The target is a response regulator transcription factor from Chloroflexota, possibly just one domain of it: MQAARPSKAPREAAMAESPARILVVDDEPAMVGALSALLGEAGHRIVPAYDGREALDRFRAEAPDLVLLDLAMPGLDGAAVCRQLREESDVPIIVVSGERDAAVTVELLDLGADDYVRKPFRGDELLARLRAVLRRRESPAGGAGWTVDRRRHEIAWQGQAIPLTLIEHRLVQRLVEHAGEVVPQAELLAAGWPMERDPDPLWLKPHLVRVRDKLRDAGAPLPEAVRGVGHRIPAEDGQGSPGRNRPATESRPSRH

The starting binder is a 64-residue minibinder: GGILFNFAKEEFKQQVPGYKEFEPELDELLNKLKEEAGGEDSVSMYEFVYKFKQFIEEARRRSQ

A model of the two together, with the target as the first chain:
């Protein structure tokens, strides 16, 4: 008798956090079934929707923690669904789209989708992105100016937390880690989309626009474009202030 | 890994009367998808779903 080794439970204890309610929007029932199998194995509860109207109705009725939205639905404008969802909430939205949907991808990033998964993709890659979007990490840091909590995916300016999406957090974290220095565009793309082997430069602008708006609302320093090179958040003035320490920054290198 | 192929095998049994007759063909489809993708974990979700649907429809037609 050979007991098969339980092989793939590296995050089982860490996944003891609350299961999420995920709204899966796709007009193909077999795809909803496949996605539901993947997400259910990870412990999540699935709310299916097979068109955009149903998606909006189910969103309002079930208050999901994340929306997984397929773009390739006939008769429905995925941009309209994304716009309506964003008007009603800050729920994380992951758009799943084909490799030939570049124009729609740009439109949806301009509308503020939180992440984009380009086909072809693997189930484990999708699961990893969902986990990253849904999970918070605690890594508290103190001090005036910027604070970065990597575990909770929270960034604050002068004690005021800034409501950032996962991608926005990654971008701001990288800029703050290098305050006063220009962060090249390729480095920002790698930070914002670490699971993408070849991220599209067009993804950056919509997120930076929202970042700038949110940082402005908080009274924080704003990222500045450096034409042809990248972006920079100005260094904090008053470097001689007593008691100031460097912000706790991410020590983990970016992948890709 | 393997969640999609396990899903395919369980769904196939539920949707196709006389599914045992078609098991070798399903295995061949899944192996072909794996080979074309360069590994089971590399299979495109949308290609998988499209070809699996065609397979189920054909198997159900032949089982009628």
């Amino acid at each position: 008798m050979q007991a098969a080794r339980p092989s793939k439970a590296p995050r089982e204890a860490a996944m003891a956090e609350s299961p999420a309610r995920i709204l899966v929007v796709d007009d193909e029932p077999a795809m909803v079934g496949a996605l539901s199998a993947l997400l259910g194995e990870a412990g999540h509860r699935i709310v299916p929707a097979y068109d955009g109207r149903e998606a909006l109705d189910r969103f309002r009725a079930e208050a999901p923690d994340l929306v997984l939205l397929d773009l390739a639905m006939p008769g429905l404008d995925g941009a309209a669904v994304c716009r309506q969802l964003r008007e009603e909430s800050d729920v994380p939205i992951i758009v799943v789209s084909g490799e030939r949907d570049a124009a729609v991808t740009v439109e949806l990033l301009d509308l503020g989708a939180d992440d984009y998964v380009r086909k072809p993709f693997r189930g484990d890659e999708l699961l990893a992105r969902l986990r990253a979007v849904l999970r918070r990490r605690e890594s508290p840091a103190g001090g005036a100016g910027w604070t970065v909590d990597r575990r909770r995916h929270e960034i604050a300016w002068q004690g005021q937390a800034i409501p950032l999406t996962l991608i926005e957090h990654r971008l701001v974290q990288r800029l703050v880690e290098h305050a006063g220095e220009v962060v090249p565009q390729a480095e920002l793309l790698a930070a914002g989309w670490p699971m993408e082997r070849d991220p599209d430069p067009l993804w950056l602008k919509p997120h930076l626009v929202r970042v700038r708006d949110k940082l402005r609302d908080a009274g924080a320093p704003l990222p500045e474009a450096v034409r042809g090179v990248g972006h920079r958040i100005p260094a904090e003035d008053g470097q001689g202030s007593p008691g100031r320490n460097r912000p706790a920054t991410e020590s983990r290198p970016s992948r890709h | 890994g393997g969640i999609l192929f396990n899903f395919a095998k369980e769904e196939f049994k539920q949707q196709v009367p006389g599914y045992k007759e078609f098991e070798p063909e399903l295995d061949e489809l899944l192996n072909k998808l794996k080979e074309e993708a360069g590994g089971e974990d590399s299979v495109s979700m949308y290609e998988f779903v499209y070809k699996f649907k065609q397979f189920i429809e054909e198997a159900r037609r032949r089982s009628q």

The site combines a helical stretch of the target, from Pro29 to Glu41, with nearby Glu28 and the segment from Lys119 to Asp124, which is mostly loop. The binder meets it with its first and third helices and the loop leading into the third. The structures and binding effects described here, however plausible, are predictions rather than measurements. Each variant is compared with the parent sequence, meaning the best design up to that point.

The first variant changes phenylalanine 7 to valine in the binder's first helix, where the ring lies against target Gly33, Ala34 and Ala37. The predicted verdict is reduced binding, so Phe7 stays. No reliable pose emerges, and valine may be too short to cover this patch of small residues.

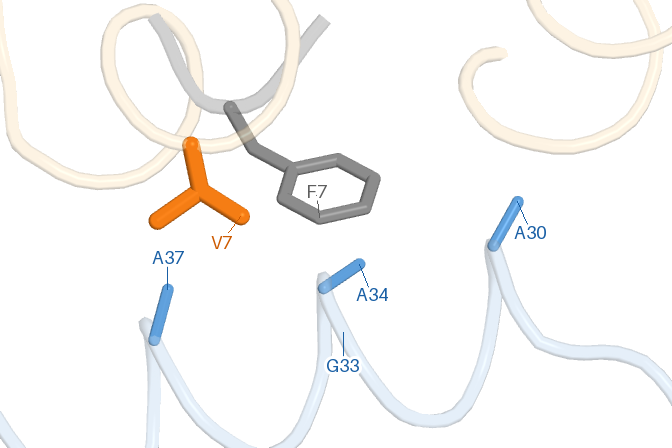
Phenylalanine 7 to valine, with the old side chain gray, the new one orange, and target Ala30, Gly33, Ala34 and Ala37 blue. The close-ups each come from a single predicted structure, whose polar contacts are dashed; the text goes by what most predictions agree on, which may be fewer bonds.

Changing phenylalanine 7 to aspartate replaces the same ring with a carboxylate. This probably impairs binding, according to the prediction, and is set aside. The pose is again uncertain, but glycine and alanine would offer a buried charge little compensation for its lost water.

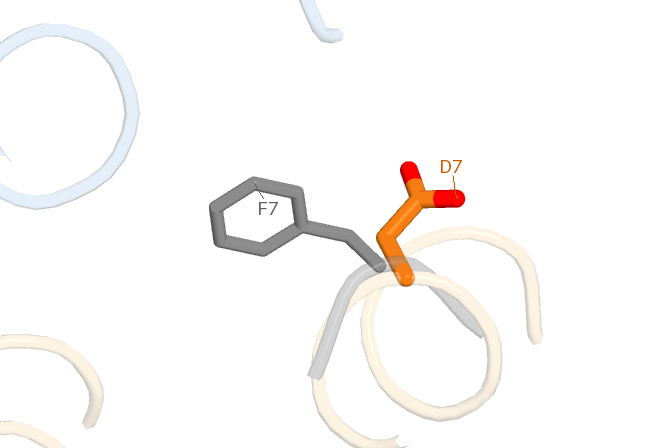
Phenylalanine 7 to aspartate, with the old binder laid onto the new pose.

Leucine 4 to proline alters a first-helix residue that only grazes target Ala34. Binding is expected to decrease relative to the parent sequence, which is kept. The binder cannot be placed with confidence; proline, lacking an amide hydrogen, may disturb the helix.

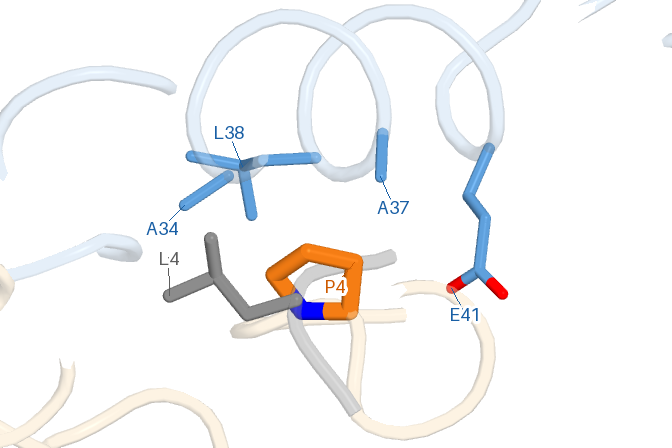
Leucine 4 to proline, overlaid on the new pose, with target Ala34, Ala37, Leu38 and Glu41.

Next door, isoleucine 3 to alanine trims a side chain resting on target Leu38 and Glu41. The change appears strongly beneficial to predicted binding, and this becomes the parent sequence. Ala3 meets target Ala37 and Glu41, and binder Leu4 settles against target Ala34. The backbones of binder Gly1 and Asp41 gain hydrogen bonds to target Glu41 and Asp124, respectively. Less bulk seems to let the binder seat more closely.

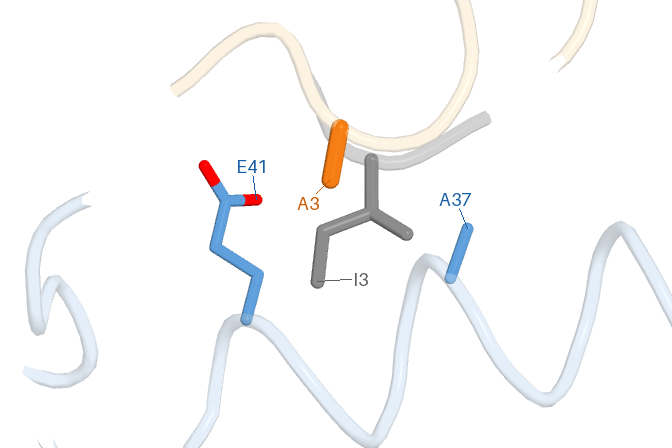
Isoleucine 3 to alanine, overlaid on the new pose, with target Ala37 and Glu41.

In the third helix, tyrosine 46 to phenylalanine takes the hydroxyl from a residue that touches target Met31, Lys119 and Phe121 and hydrogen-bonds to Asp70. The computed verdict is essentially unchanged binding, and tyrosine stays. Phe46 rests on target Pro120 instead, suggesting that the bond to Asp70 brings little net benefit.

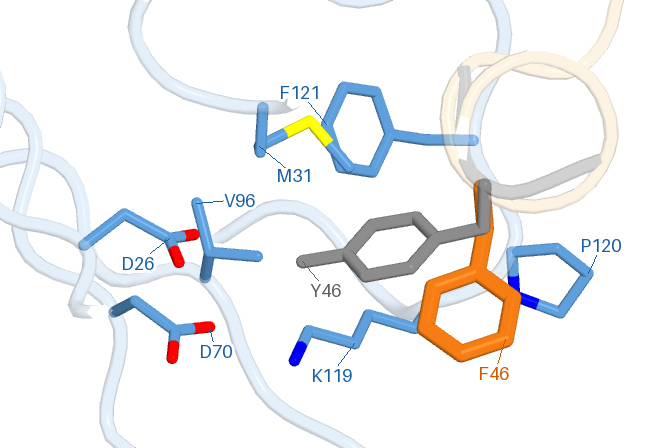
Tyrosine 46 to phenylalanine among target Met31, Asp70, Lys119, Pro120 and Phe121.

Alanine 3 to glycine removes the methyl group touching target Ala37 and Glu41. This probably makes little difference to modelled binding, so Ala3 remains. Glycine only brushes those residues, which implies that being small matters more here than making contact.

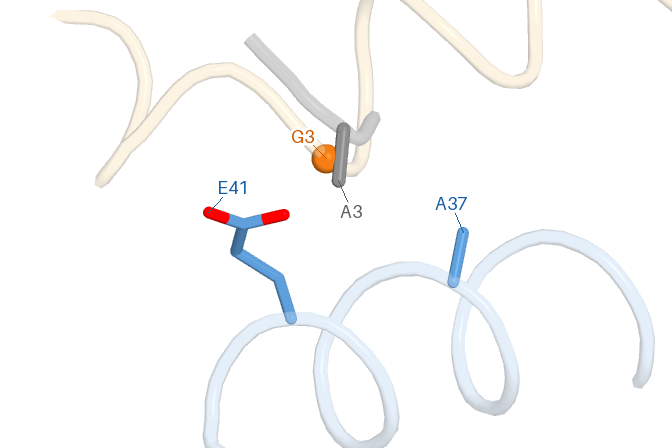
Alanine 3 to glycine beside target Ala37 and Glu41.

Glutamate 11 to tyrosine changes a first-helix position with no persistent target contact. Binding is expected to increase, and the change is carried forward. Tyr11 lies against target Ala30, which binder Phe7 now reaches too. The two rings likely extend the nonpolar cover along the target helix.

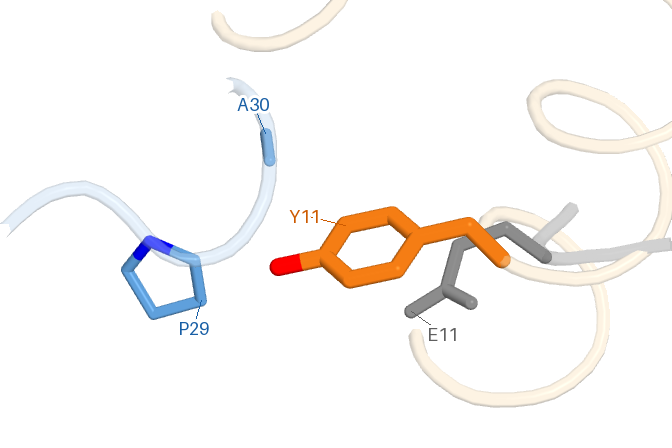
Glutamate 11 to tyrosine near target Pro29 and Ala30.

Valine 49 to lysine replaces a third-helix residue nestled against target Ala30 and Met31. It appears severely detrimental to predicted binding and is dropped. There is no dependable pose, though a long, charged side chain presumably suits this nonpolar spot poorly.

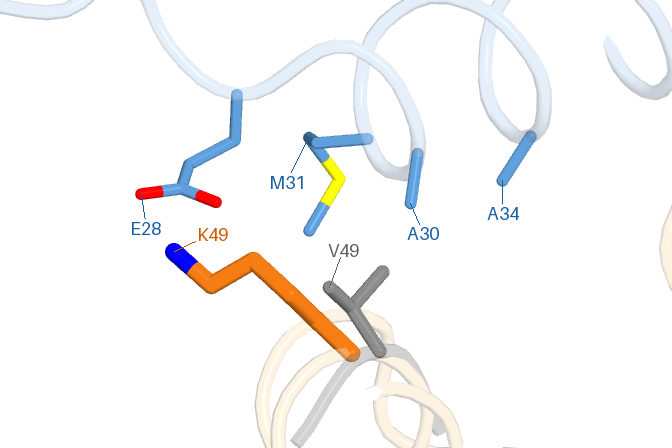
Valine 49 to lysine with target Glu28, Ala30, Met31 and Ala34.

Valine 49 to tyrosine offers the same two target residues a ring. The predicted verdict is greatly reduced binding, and valine stays. Tyr49 keeps both contacts and hydrogen-bonds to target Glu28, but packing is lost between binder Lys53 and that glutamate, and between binder Met45 and target Leu35. The ring may be wedging its neighbors away.

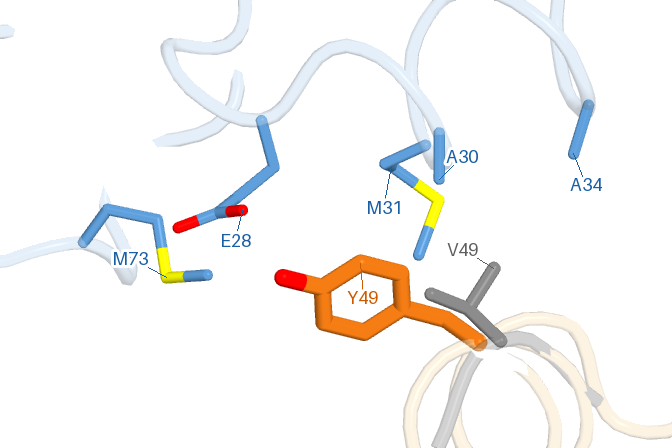
Valine 49 to tyrosine with target Glu28, Ala30, Met31, Ala34 and Met73.

Phenylalanine 7 to tryptophan enlarges the ring that now covers target Ala30, Gly33, Ala34 and Ala37. By prediction, this probably leaves binding about the same, and Phe7 is retained. Tryptophan covers the same residues, while binder Ala3 loses target Ala37. The patch seems to accept either broad aromatic face.

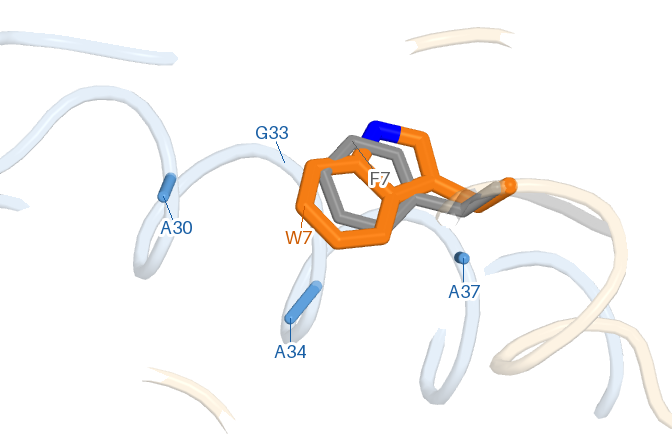
Phenylalanine 7 to tryptophan over target Ala30, Gly33, Ala34 and Ala37.

In the binder's loop, valine 43 to leucine alters a residue that shares a backbone hydrogen bond with target Gly123. Binding is expected to stay about level with the parent sequence, which stands. That bond survives, although one between binder Ser42 and target Asp124 is lost. A main-chain contact plausibly cares little which of these side chains is present.

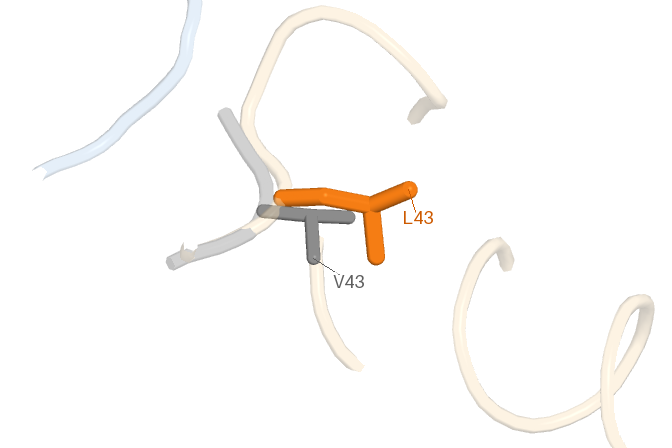
Valine 43 to leucine, with no target residue near enough to draw.

Alanine 3 to isoleucine puts the starting residue back where the methyl meets target Ala37 and Glu41. This appears strongly detrimental to computed binding, so alanine stays. Ile3 adds contact with target Leu38, but binder Gly1 loses its bond to target Glu41 and binder Phe7 leaves target Ala30. Again, bulk seems to prop the helix out of position.

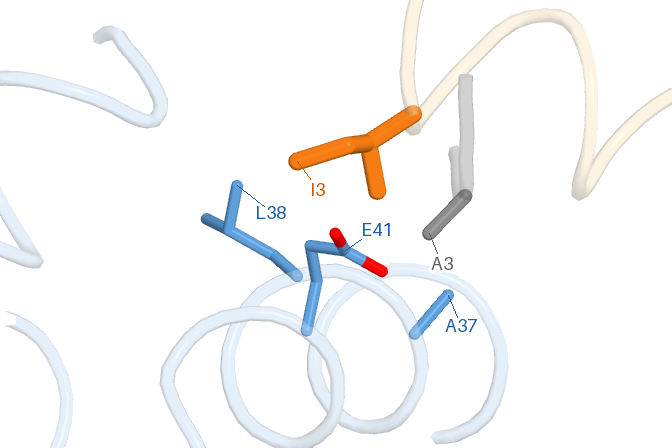
Alanine 3 to isoleucine beside target Ala37, Leu38 and Glu41.

The next variant combines leucine 4 to methionine, phenylalanine 7 to leucine and tyrosine 11 to isoleucine. Leu4 touches target Ala34, Tyr11 touches target Ala30, and Phe7 spans both plus Gly33 and Ala37. The modelled verdict is greatly reduced binding, and none is kept. No trustworthy pose results. Losing both rings could be responsible, but the three effects cannot be separated.

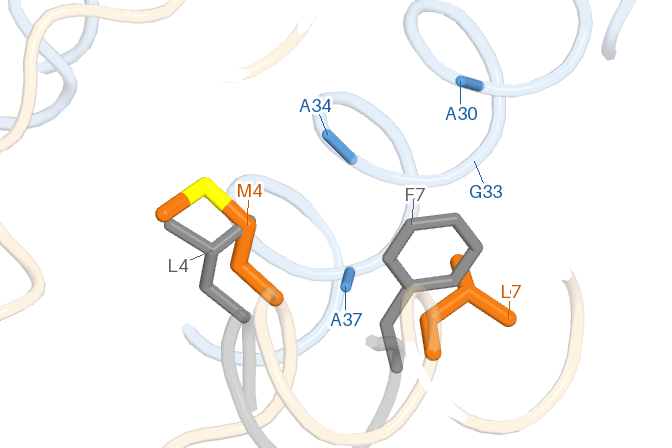
Phenylalanine 7 to leucine and leucine 4 to methionine with target Ala30, Gly33, Ala34 and Ala37.

Tyrosine 46 to glutamine replaces a ring lying against target Met31, Lys119 and Phe121, in a residue now hydrogen-bonded to both Asp70 and Lys119. This probably improves binding, as modelled, and enters the parent sequence. Gln46 keeps the packing partners, adds target Pro120 and hydrogen-bonds to the backbone of Phe121, while binder Val43 loses its bond to target Gly123. A flexible amide seems to match the loop's exposed backbone better than tyrosine or phenylalanine does.

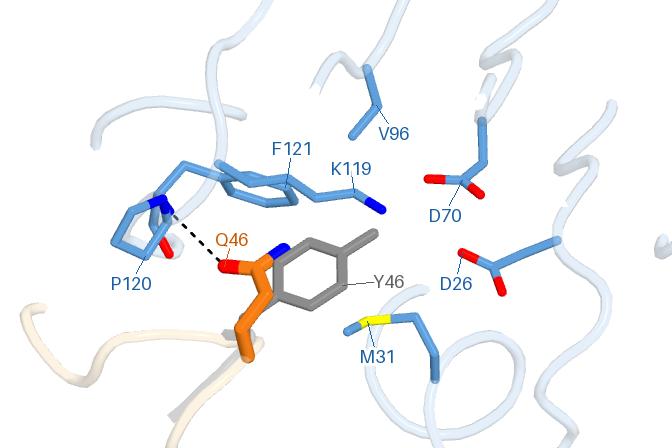
Tyrosine 46 to glutamine among target Met31, Asp70, Lys119, Pro120 and Phe121.

Another variant joins tyrosine 11 to isoleucine with aspartate 41 to asparagine and glutamine 46 to histidine. Tyr11 rests on target Ala30, Asp41 pairs its backbone with target Gly123 and Asp124, and Gln46 bonds to target Phe121. Binding is expected to fall sharply, and the parent sequence stands. Asn41 keeps the backbone bonds and adds target Leu38, but positions 7 and 11 lose target Ala30, and His46 lacks the bond to Phe121. Either loss might contribute, though neither is tested alone here.

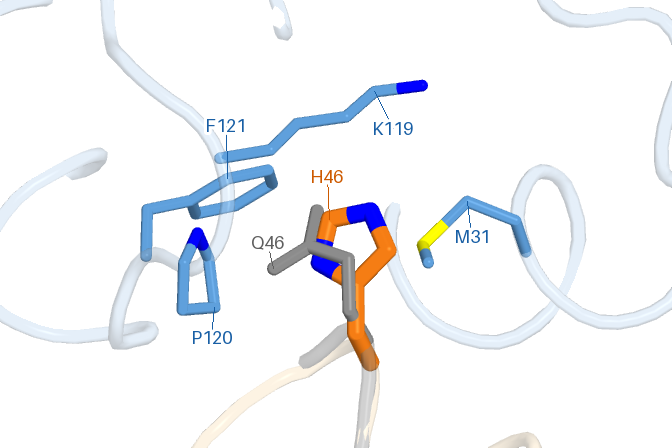
Glutamine 46 to histidine with target Met31, Lys119, Pro120 and Phe121.

Methionine 45 to glutamate changes a third-helix residue lodged among target Met31, Ala34, Leu35, Phe121 and Gly123, with a backbone bond to Phe121. It appears severely detrimental to predicted binding and is discarded. The pose becomes unreliable, likely because this hydrophobic pocket is a costly place for a carboxylate.

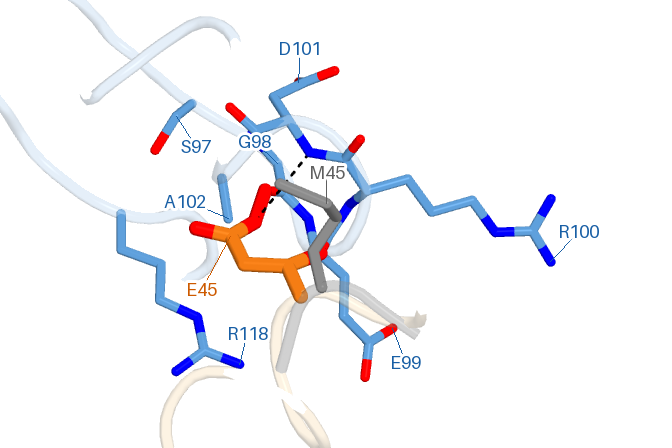
Methionine 45 to glutamate, overlaid on the new pose, with target Ser97 through Ala102 and Arg118.

Lysine 34 to phenylalanine, aspartate 41 to leucine and serine 44 to aspartate come together. Binder Lys34, in the second helix, has no lasting target contact. In the loop, Asp41 bonds to target Gly123 and Asp124, and Ser44 skims target Pro120, Phe121 and Arg122. The predicted verdict is improved binding, and all three are adopted. Phe34 still makes no regular contact, Leu41 keeps the backbone bonds, and Asp44 touches only lightly. Binder Leu4 and Met45 both gain target Leu38, Met45 also gains Arg122 while losing Leu35 and Gly123, and binder Gly1 loses its hydrogen bond. The repacking may help, but the contacts single out no one change.

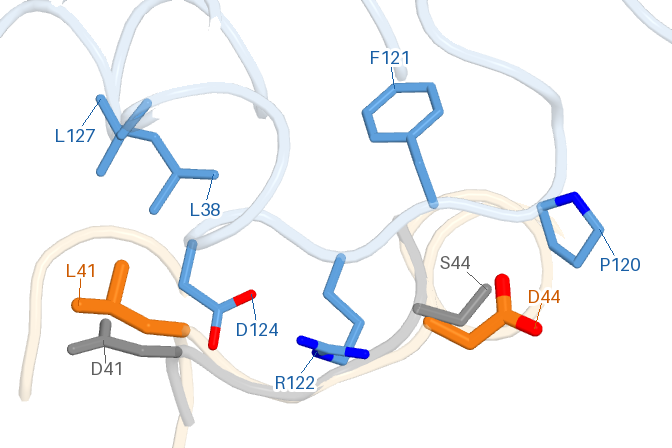
Aspartate 41 to leucine and serine 44 to aspartate with target Leu38, Pro120, Phe121, Arg122, Asp124 and Leu127.

Methionine 45 to threonine shortens the side chain now touching target Met31, Ala34, Leu38, Phe121 and Arg122. The prediction is that this probably impairs binding greatly, so methionine stays. Thr45 keeps the backbone bond to target Phe121 and adds another hydrogen bond there, yet packs only against Met31 and Phe121. The extra bond apparently cannot make up for an underfilled pocket.

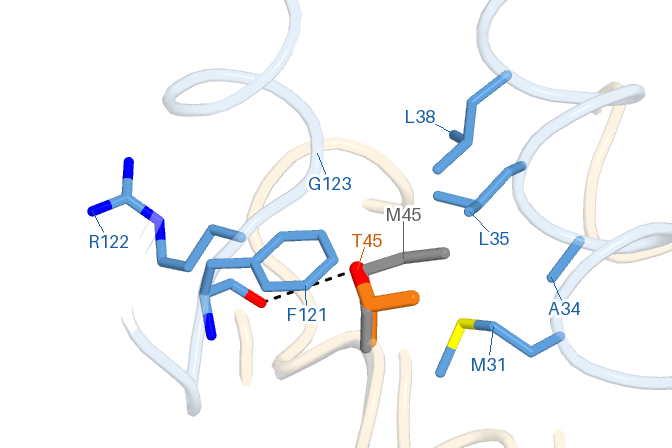
Methionine 45 to threonine among target Met31, Ala34, Leu35, Leu38 and Phe121 through Gly123.

The best design carries Ala3, Tyr11, Phe34, Leu41, Asp44 and Gln46, has a confidently modelled interface, and is predicted to bind far better than the start: GGALFNFAKEYFKQQVPGYKEFEPELDELLNKLFEEAGGELSVDMQEFVYKFKQFIEEARRRSQ

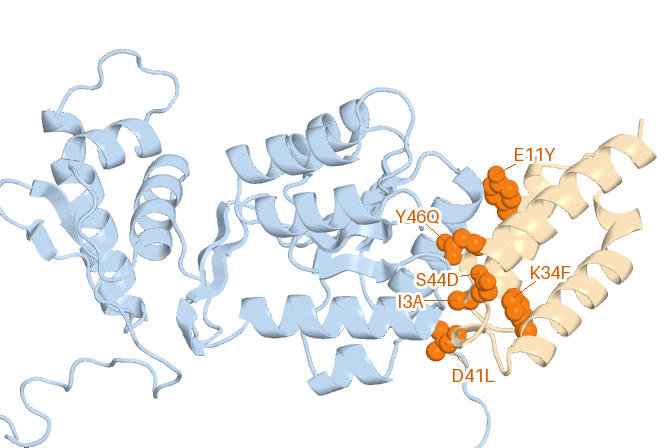
The final complex, with the target pale blue, the binder pale orange, and side chains that differ from the start as orange spheres.

Against this target, the predictions favor a long hydrophobic side chain, here methionine, at binder position 45, reaching between the target helix and Phe121. They favor compact valine at 49 against target Ala30 and Met31, and glutamine at 46 to engage the loop backbone. On the first helix they prefer a small residue at 3, an aromatic ring at 7 and tyrosine at 11, covering the target's alanine-rich face. Backbone bonds from position 41 to target Gly123 and Asp124, and a salt bridge from binder Lys53 to target Glu28, complete the interface, though their worth is untested. The predictions disfavor bulk at 3, proline at 4, valine or aspartate at 7, a short or charged residue at 45, and a large or charged one at 49.